The target was the UPF0237 protein DMF67_07600 from Acidobacteriota, or possibly one domain of it. Its binding site lay across a set of strands bearing aromatic, aliphatic and polar side chains, with further residues supplied by helices and loops.

Target sequence: MEPVVGADGGARSRESPDTAAGHGEGRADRLIISVFGLDHPGIVAGVSQVLAEARCSIIDINQTVVSGKFAMVIVADISQARESAAALKDRFRGEGERLGVRVYAQREDLFNAMHRI

The starting design was a 71-residue minibinder that met the target mainly through its first and second helices: PSYRELIDFLEVFLGAYLKNPSLRKMFRLMLMVLMPVVEEGEEEEEEEEDEEERERLRRFLERMMRIVEEN

Predicted structure:
Amino acid sequence: MEPVVGADGGARSRESPDTAAGHGEGRADRLIISVFGLDHPGIVAGVSQVLAEARCSIIDINQTVVSGKFAMVIVADISQARESAAALKDRFRGEGERLGVRVYAQREDLFNAMHRI
Amino acid sequence: PSYRELIDFLEVFLGAYLKNPSLRKMFRLMLMVLMPVVEEGEEEEEEEEDEEERERLRRFLERMMRIVEEN
């Protein structure tokens, strides 16, 4: 029953950050948020307020409007969040209902695993 | 908001992506965020009508992902 692994230099572990984090896969501390609906003022502000209240930072944000239809994707850092990803997904759903838009959220790391690339 | 409305929205943005390939990253992320929704369903209790519409969305997403991957 030896738990010792990677004892040859002390720098290696079974789940070394050097091997997992460096390959461009999804990060467990990131949430991907998508927003869809009819364009109106306040959508970005409302979604951004949920992030701010949860102490999340925006890493990347992309949006476009086509024929009055709004779409946005946010990559958010949730490493400092005071709420779980599941709780954040519920808050985004509620904010979407308030704004009259659809808001969906997924963890970035699960996102890549589900896509299988 | 219904699954059918979401398909309609996604068709518009597919058209935009096809005209402006710089939207590829955004469109790909949009599609992939929705995959769990169609595989797991939304948190509401299942109704027969919702399940049928969810299956339509699932087939639409699979088709759109193939288009994005092939381009």

All structures and effects described here are predictions from a structural model and have not been verified by measurement.

The first candidate changed the binder's F to N at position 13, in the first helix, where the ring had rested against the target's T64, V66, K69, F70 and A71. By the model, it was far less likely to bind than the parent sequence, the best design up to that point. No reliable pose emerged, probably because a small polar amide could not cover the surface that the ring had buried.

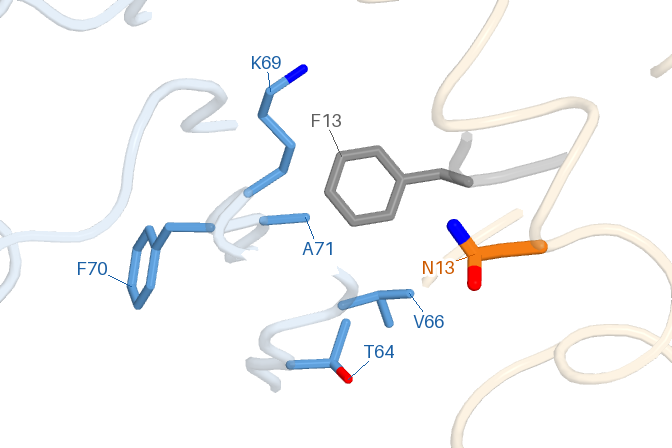
F to N at position 13 is shown near target T64, V66 and A71, with the old side chain gray, the new one orange and target residues blue. The close-ups each come from a single predicted structure, whose polar contacts are dashed; some don't hold up in repeat predictions, and the text doesn't count them.

In the second helix, L to M at position 34 replaced a leucine lying against the target's F36 and Y104. Predicted binding became less likely. Methionine kept only the F36 contact, and binder E43 lost its salt bridge to target R93. Branched leucine may have fitted these rings better than a flexible chain did.

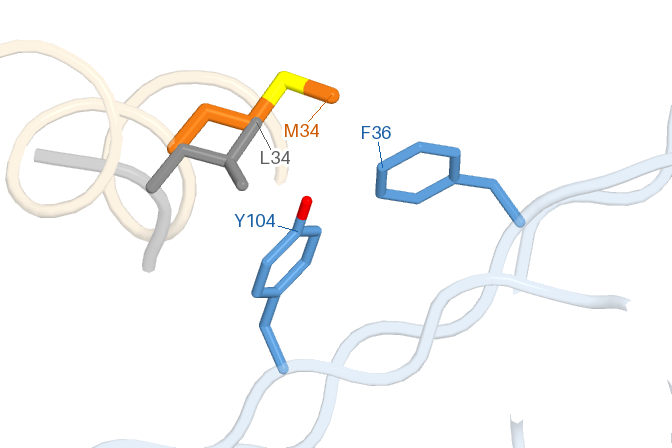
L to M at position 34 is shown with target F36 and Y104.

The next candidate combined L to Q at position 10, which had grazed target F36, with L to Y at position 34, beside target F36 and Y104. The model rated the pair far less likely to bind and could not place the binder with confidence. Added polarity or bulk near F36 could have been responsible, but the two effects were not separated.

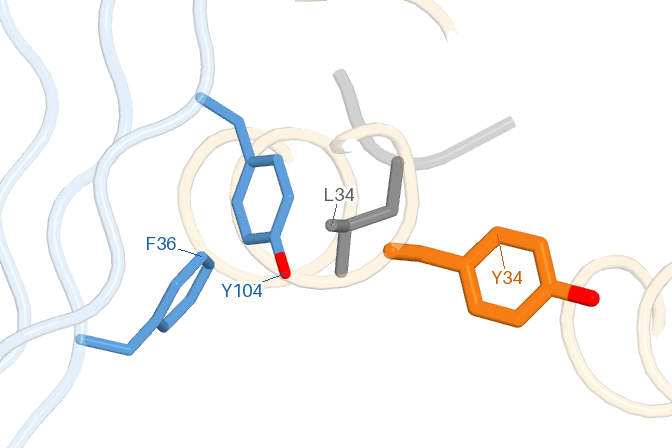
L to Y at position 34 is laid onto the earlier design's pose beside target F36 and Y104.

K to R at position 25 altered a second-helix residue that formed a salt bridge with target D60. The modelled likelihood of binding was essentially unchanged, and the parent sequence was kept. Arginine made the same bridge, suggesting that either positive side chain served.

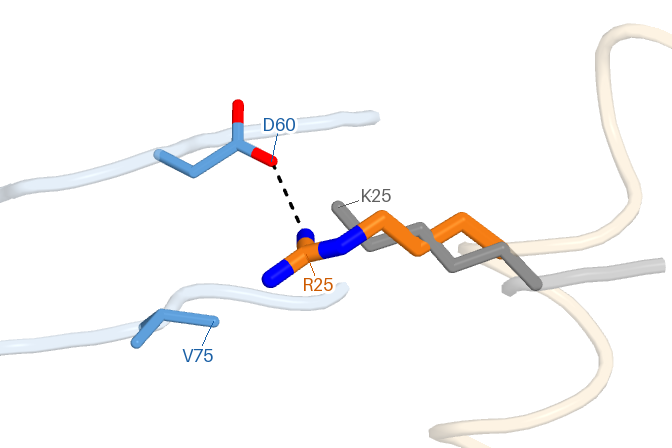
K to R at position 25 is shown with target D60 and V75.

F to K at position 9 exchanged a first-helix ring that touched the target's G37, L38 and K69. Binding was far less likely by the model, with no dependable pose. Lysine presumably gave up broad nonpolar packing while bringing a positive charge close to K69.

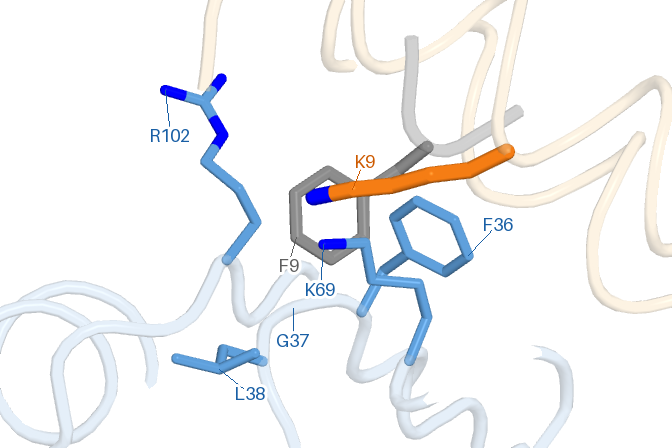
F to K at position 9 appears among target G37, L38 and K69.

F to L at position 13 came together with E to W at position 39. The phenylalanine had covered the target patch around V66 and A71, while the glutamate only brushed target M114. This candidate was less likely to bind, by the model. Binder L13 reached only target A71 and W39 found no lasting partner, although binder L23 gained target T64. Reduced coverage at position 13 was a plausible cause.

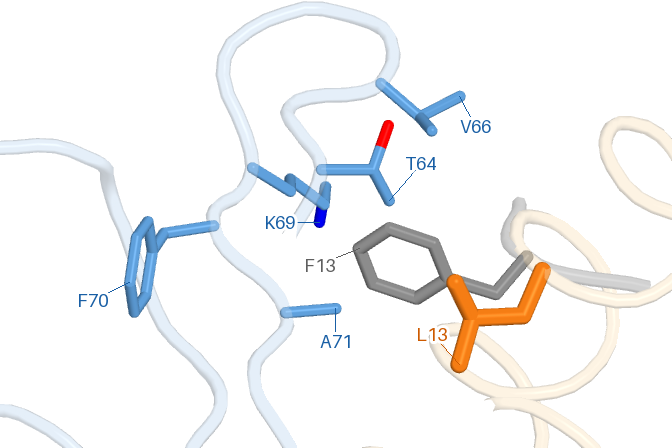
F to L at position 13 is shown with target T64, V66 and A71.

V to W at position 33 enlarged a second-helix residue seated among the target's I32, S34, Y104 and F111. The predicted chance of binding fell steeply. No credible pose was found, and the indole was probably too large for the space.

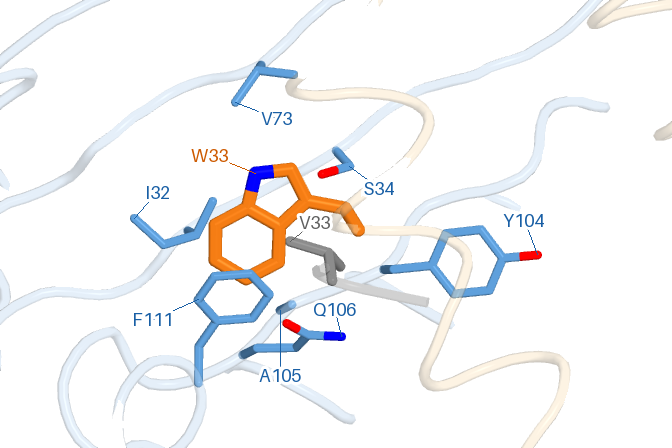
V to W at position 33 appears among target I32, S34, Y104 and F111.

Another candidate paired L to F at position 34 with E to L at position 42. The leucine had touched target F36 and Y104, and the glutamate had hydrogen-bonded to Y104. The model judged it less likely to bind. Binder F34 met only F36, L42 scarcely reached Y104, and binder V33 lost target F111. Either replacement might have loosened the hold on Y104.

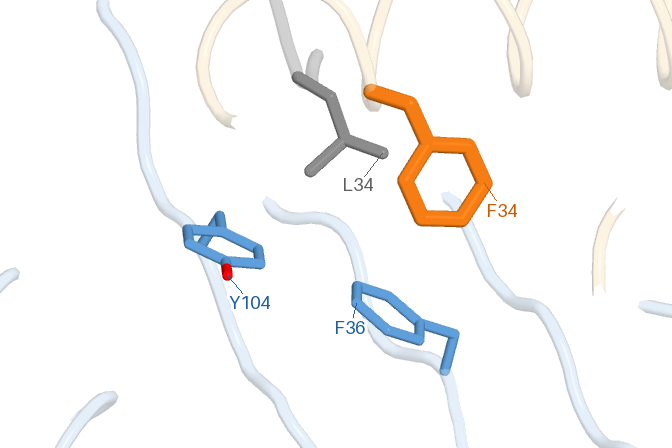
L to F at position 34 is shown with target F36 and Y104.

V to L at position 33 added a single carbon to the side chain nestled against target I32, S34, Y104 and F111. By the model, this made binding less likely. The penalty was milder than with tryptophan, but the pose was again uncertain, suggesting little spare room around valine.

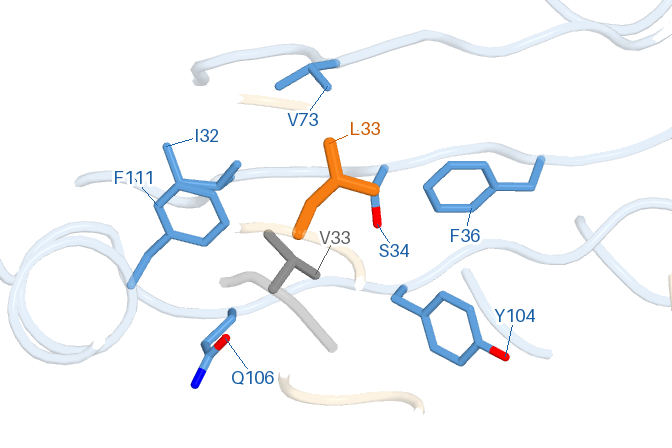
V to L at position 33 appears among target I32, S34, Y104 and F111.

F to Y at position 13 was combined with E to R at position 42, changing the ring beside target T64, V66 and K69 and the glutamate bonded to target Y104. The candidate was far more likely to bind, by the model, and became the parent sequence with both replacements. Binder Y13 kept most of the ring's packing and hydrogen-bonded to the backbone of target T64, V66 and K69. R42 had no stable contact, binder V33 traded target I32 for F36, and binder K25 lost its salt bridge. The tyrosine hydroxyl, able to satisfy backbone polar groups beside a packed ring, was the likelier explanation, though it was not tested alone.

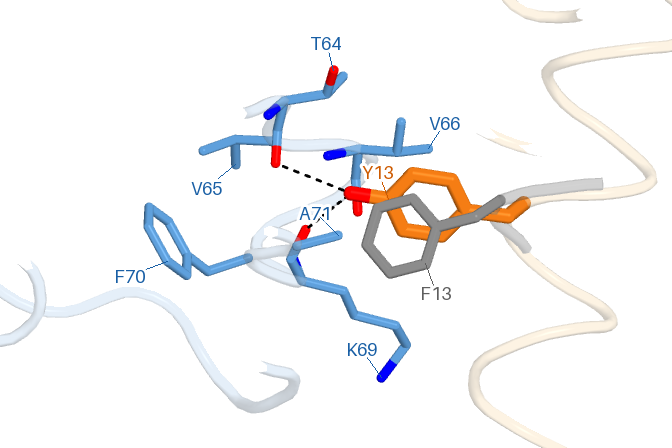
F to Y at position 13 is shown with target T64, V66 and K69.

M to Q at position 32 and P to S at position 36 came next, both in the second helix. The methionine had lain against target F111 and H115, the proline against target Q106 and M114. The model found binding far less likely. Binder Q32 kept F111 but lost H115, while S36 hydrogen-bonded to Q106 and binder E40 formed a salt bridge with target K89. The new polar contacts may not have repaid the loss of nonpolar packing.

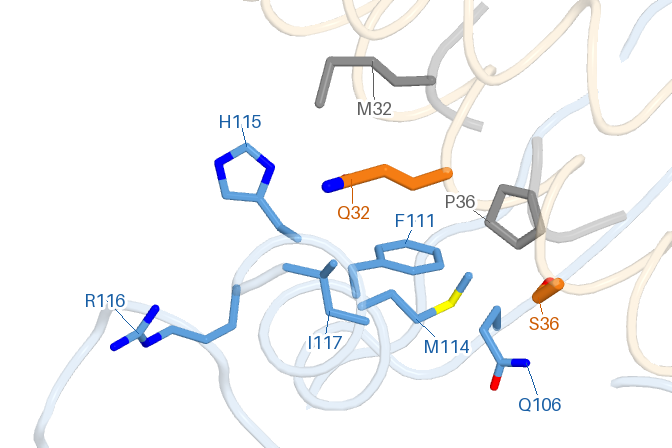
M to Q at position 32 and P to S at position 36 appear with target Q106, F111, M114 and H115.

A to L at position 16 replaced a first-helix methyl group that touched target V66. The result was much less likely to bind in the model, which settled on no pose. Leucine probably crowded a spot where the helix ran close to the target.

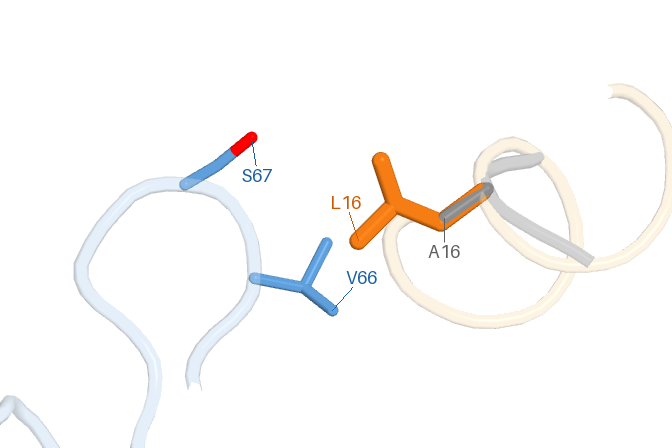
A to L at position 16 is laid onto the earlier design's pose near target V66 and S67.

A to T at position 16 put a small, branched polar residue at that same contact with target V66. Here too, predicted binding was far less likely. Threonine still touched V66, but binder V33 exchanged target F36 and F111 for I32 and Y104. Even modest bulk at position 16 may have shifted how the binder sat.

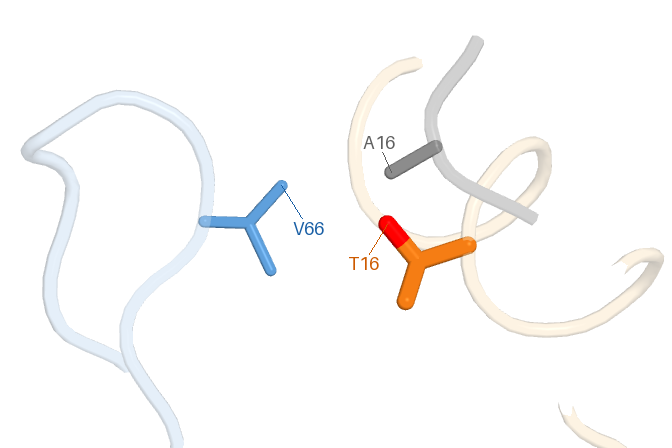
A to T at position 16 is shown with target V66.

V to E at position 12 introduced an acid where the first helix leaned on target K69. By the model, the candidate was far less likely to bind. It had no trustworthy pose despite the opposite charges, perhaps because valine's value lay in covering the lysine's nonpolar stem.

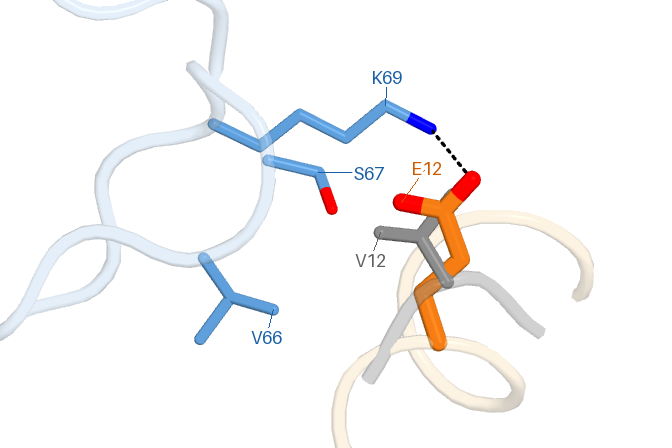
V to E at position 12 appears with target V66, S67 and K69.

F to T at position 9 shortened a side chain that now contacted target F36, G37, K69 and A71. The modelled likelihood of binding dropped sharply, and the binder's placement was unresolved. Together with the lysine result, this pointed to a need for a large nonpolar surface here.

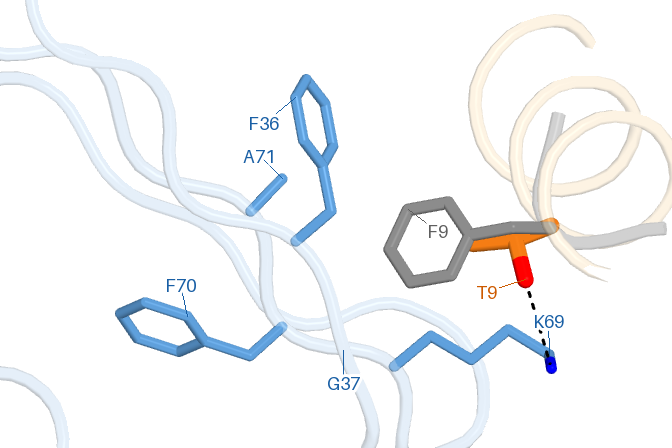
F to T at position 9 is shown with target F36, G37, K69 and A71.

Y to F at position 13 removed the hydroxyl bonded to the target backbone, while M to L at position 26 changed a second-helix residue touching target N62, T64 and A71. The model made this pair far less likely to bind. Binder F13 retained the packing without the hydrogen bonds, and L26 additionally reached target Q63, M72 and V73. That fitted an important role for the hydroxyl, although leucine could have contributed to the loss.

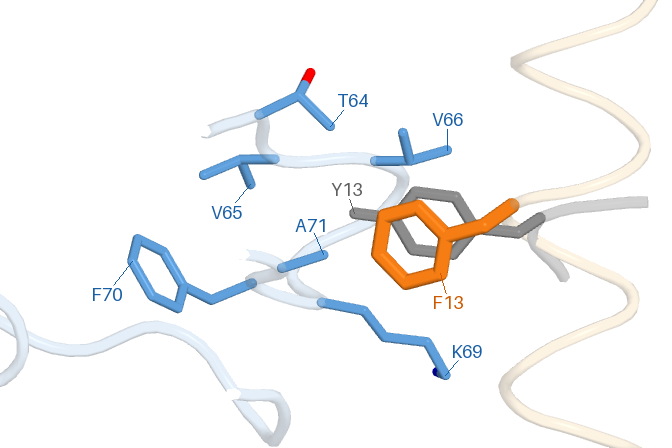
Y to F at position 13 appears with target T64, V66 and K69.

P to G at position 36 removed a second-helix side chain resting on target Q106 and M114. This candidate was more likely to bind, by the model, and was carried forward as the parent sequence. Glycine only skimmed those residues, but binder M35 gained target H115 and binder E40 bridged to target K89, while binder L34 lost target Y104. Removing a rigid proline may have let the helix settle differently. The serine candidate had also lost proline and gained that bridge, but its second replacement obscured the comparison.

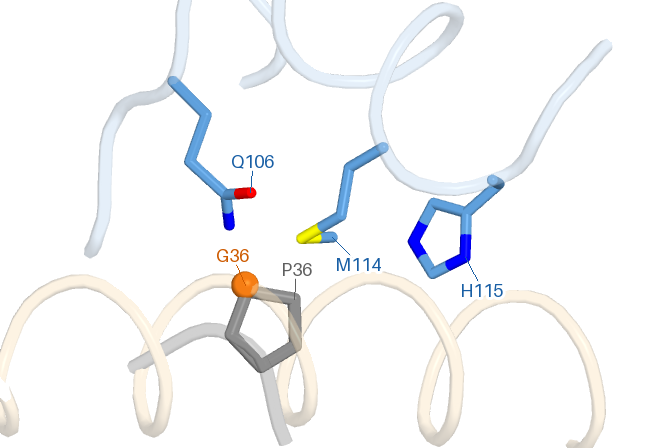
P to G at position 36 is shown with target Q106, M114 and H115.

L to Y at position 34 was then tried alone, replacing a leucine that now touched only target F36. Binding became less likely in the model. Tyrosine hydrogen-bonded to target S34 and lay against F36 and Y104, but binder F9 lost target G37 and K69, and binder Y13 lost its bond to target T64. Accommodating the ring seemed to come at the first helix's expense.

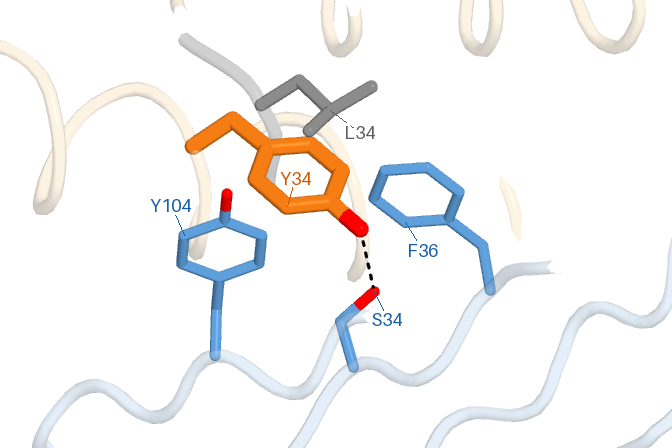
L to Y at position 34 appears with target S34, F36 and Y104.

V to D at position 12 was paired with M to R at position 35, whose old side chains had touched target K69 and H115, respectively. By the model, the pair was far less likely to bind. Binder D12 formed a salt bridge with K69, whereas R35 hardly reached target M114 and H115. As with glutamate earlier, charge appeared a poor substitute for nonpolar contact, though either replacement could have caused the decline.

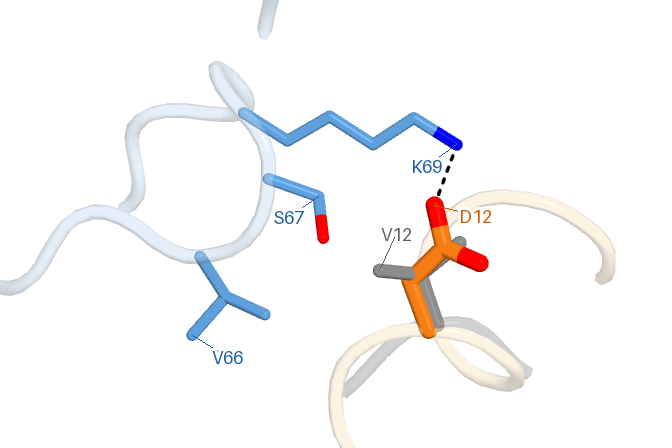
V to D at position 12 is shown with target V66, S67 and K69.

The best design carried F to Y at position 13, P to G at position 36 and E to R at position 42. It had a confidently predicted interface and was far more likely to bind than the start, by the model.

Final sequence: PSYRELIDFLEVYLGAYLKNPSLRKMFRLMLMVLMGVVEEGREEEEEEEDEEERERLRRFLERMMRIVEEN

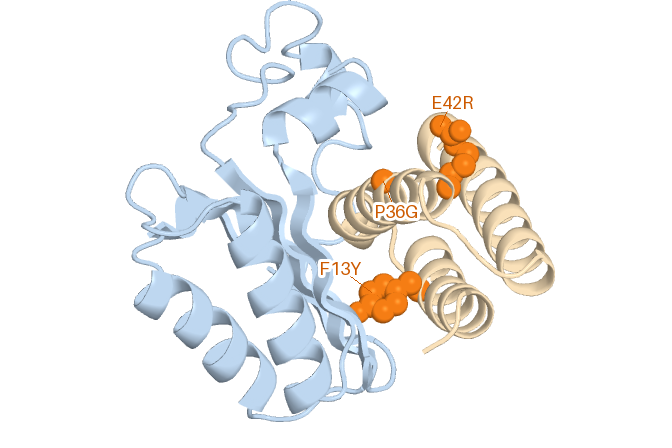
The final complex is shown with the target pale blue, the binder pale orange and the side chains that differ from the start as orange spheres.

On the binder's first helix, the predictions favored a large nonpolar ring at position 9 and a tyrosine at 13, which both covered the target's V66 and A71 and hydrogen-bonded to nearby backbone. Beside these they preferred valine at 12 against target K69 and a residue as small as alanine at 16 against target V66.

On the second helix, they favored compact valine at 33, leucine at 34 against target F36, and glycine over proline at 36. Methionines at 26 and 30 covered the target's strands, and those at 32 and 35 met target H115, though none was tested alone. Position 25 accepted lysine or arginine, and arginine at 42 had no demonstrated benefit of its own. The predictions argued against extra bulk at 16, 33 or 34, loss of the rings at 9 or 13, and acids at 12. A new hydrogen bond or salt bridge was no assurance of a better prediction when existing packing was disturbed.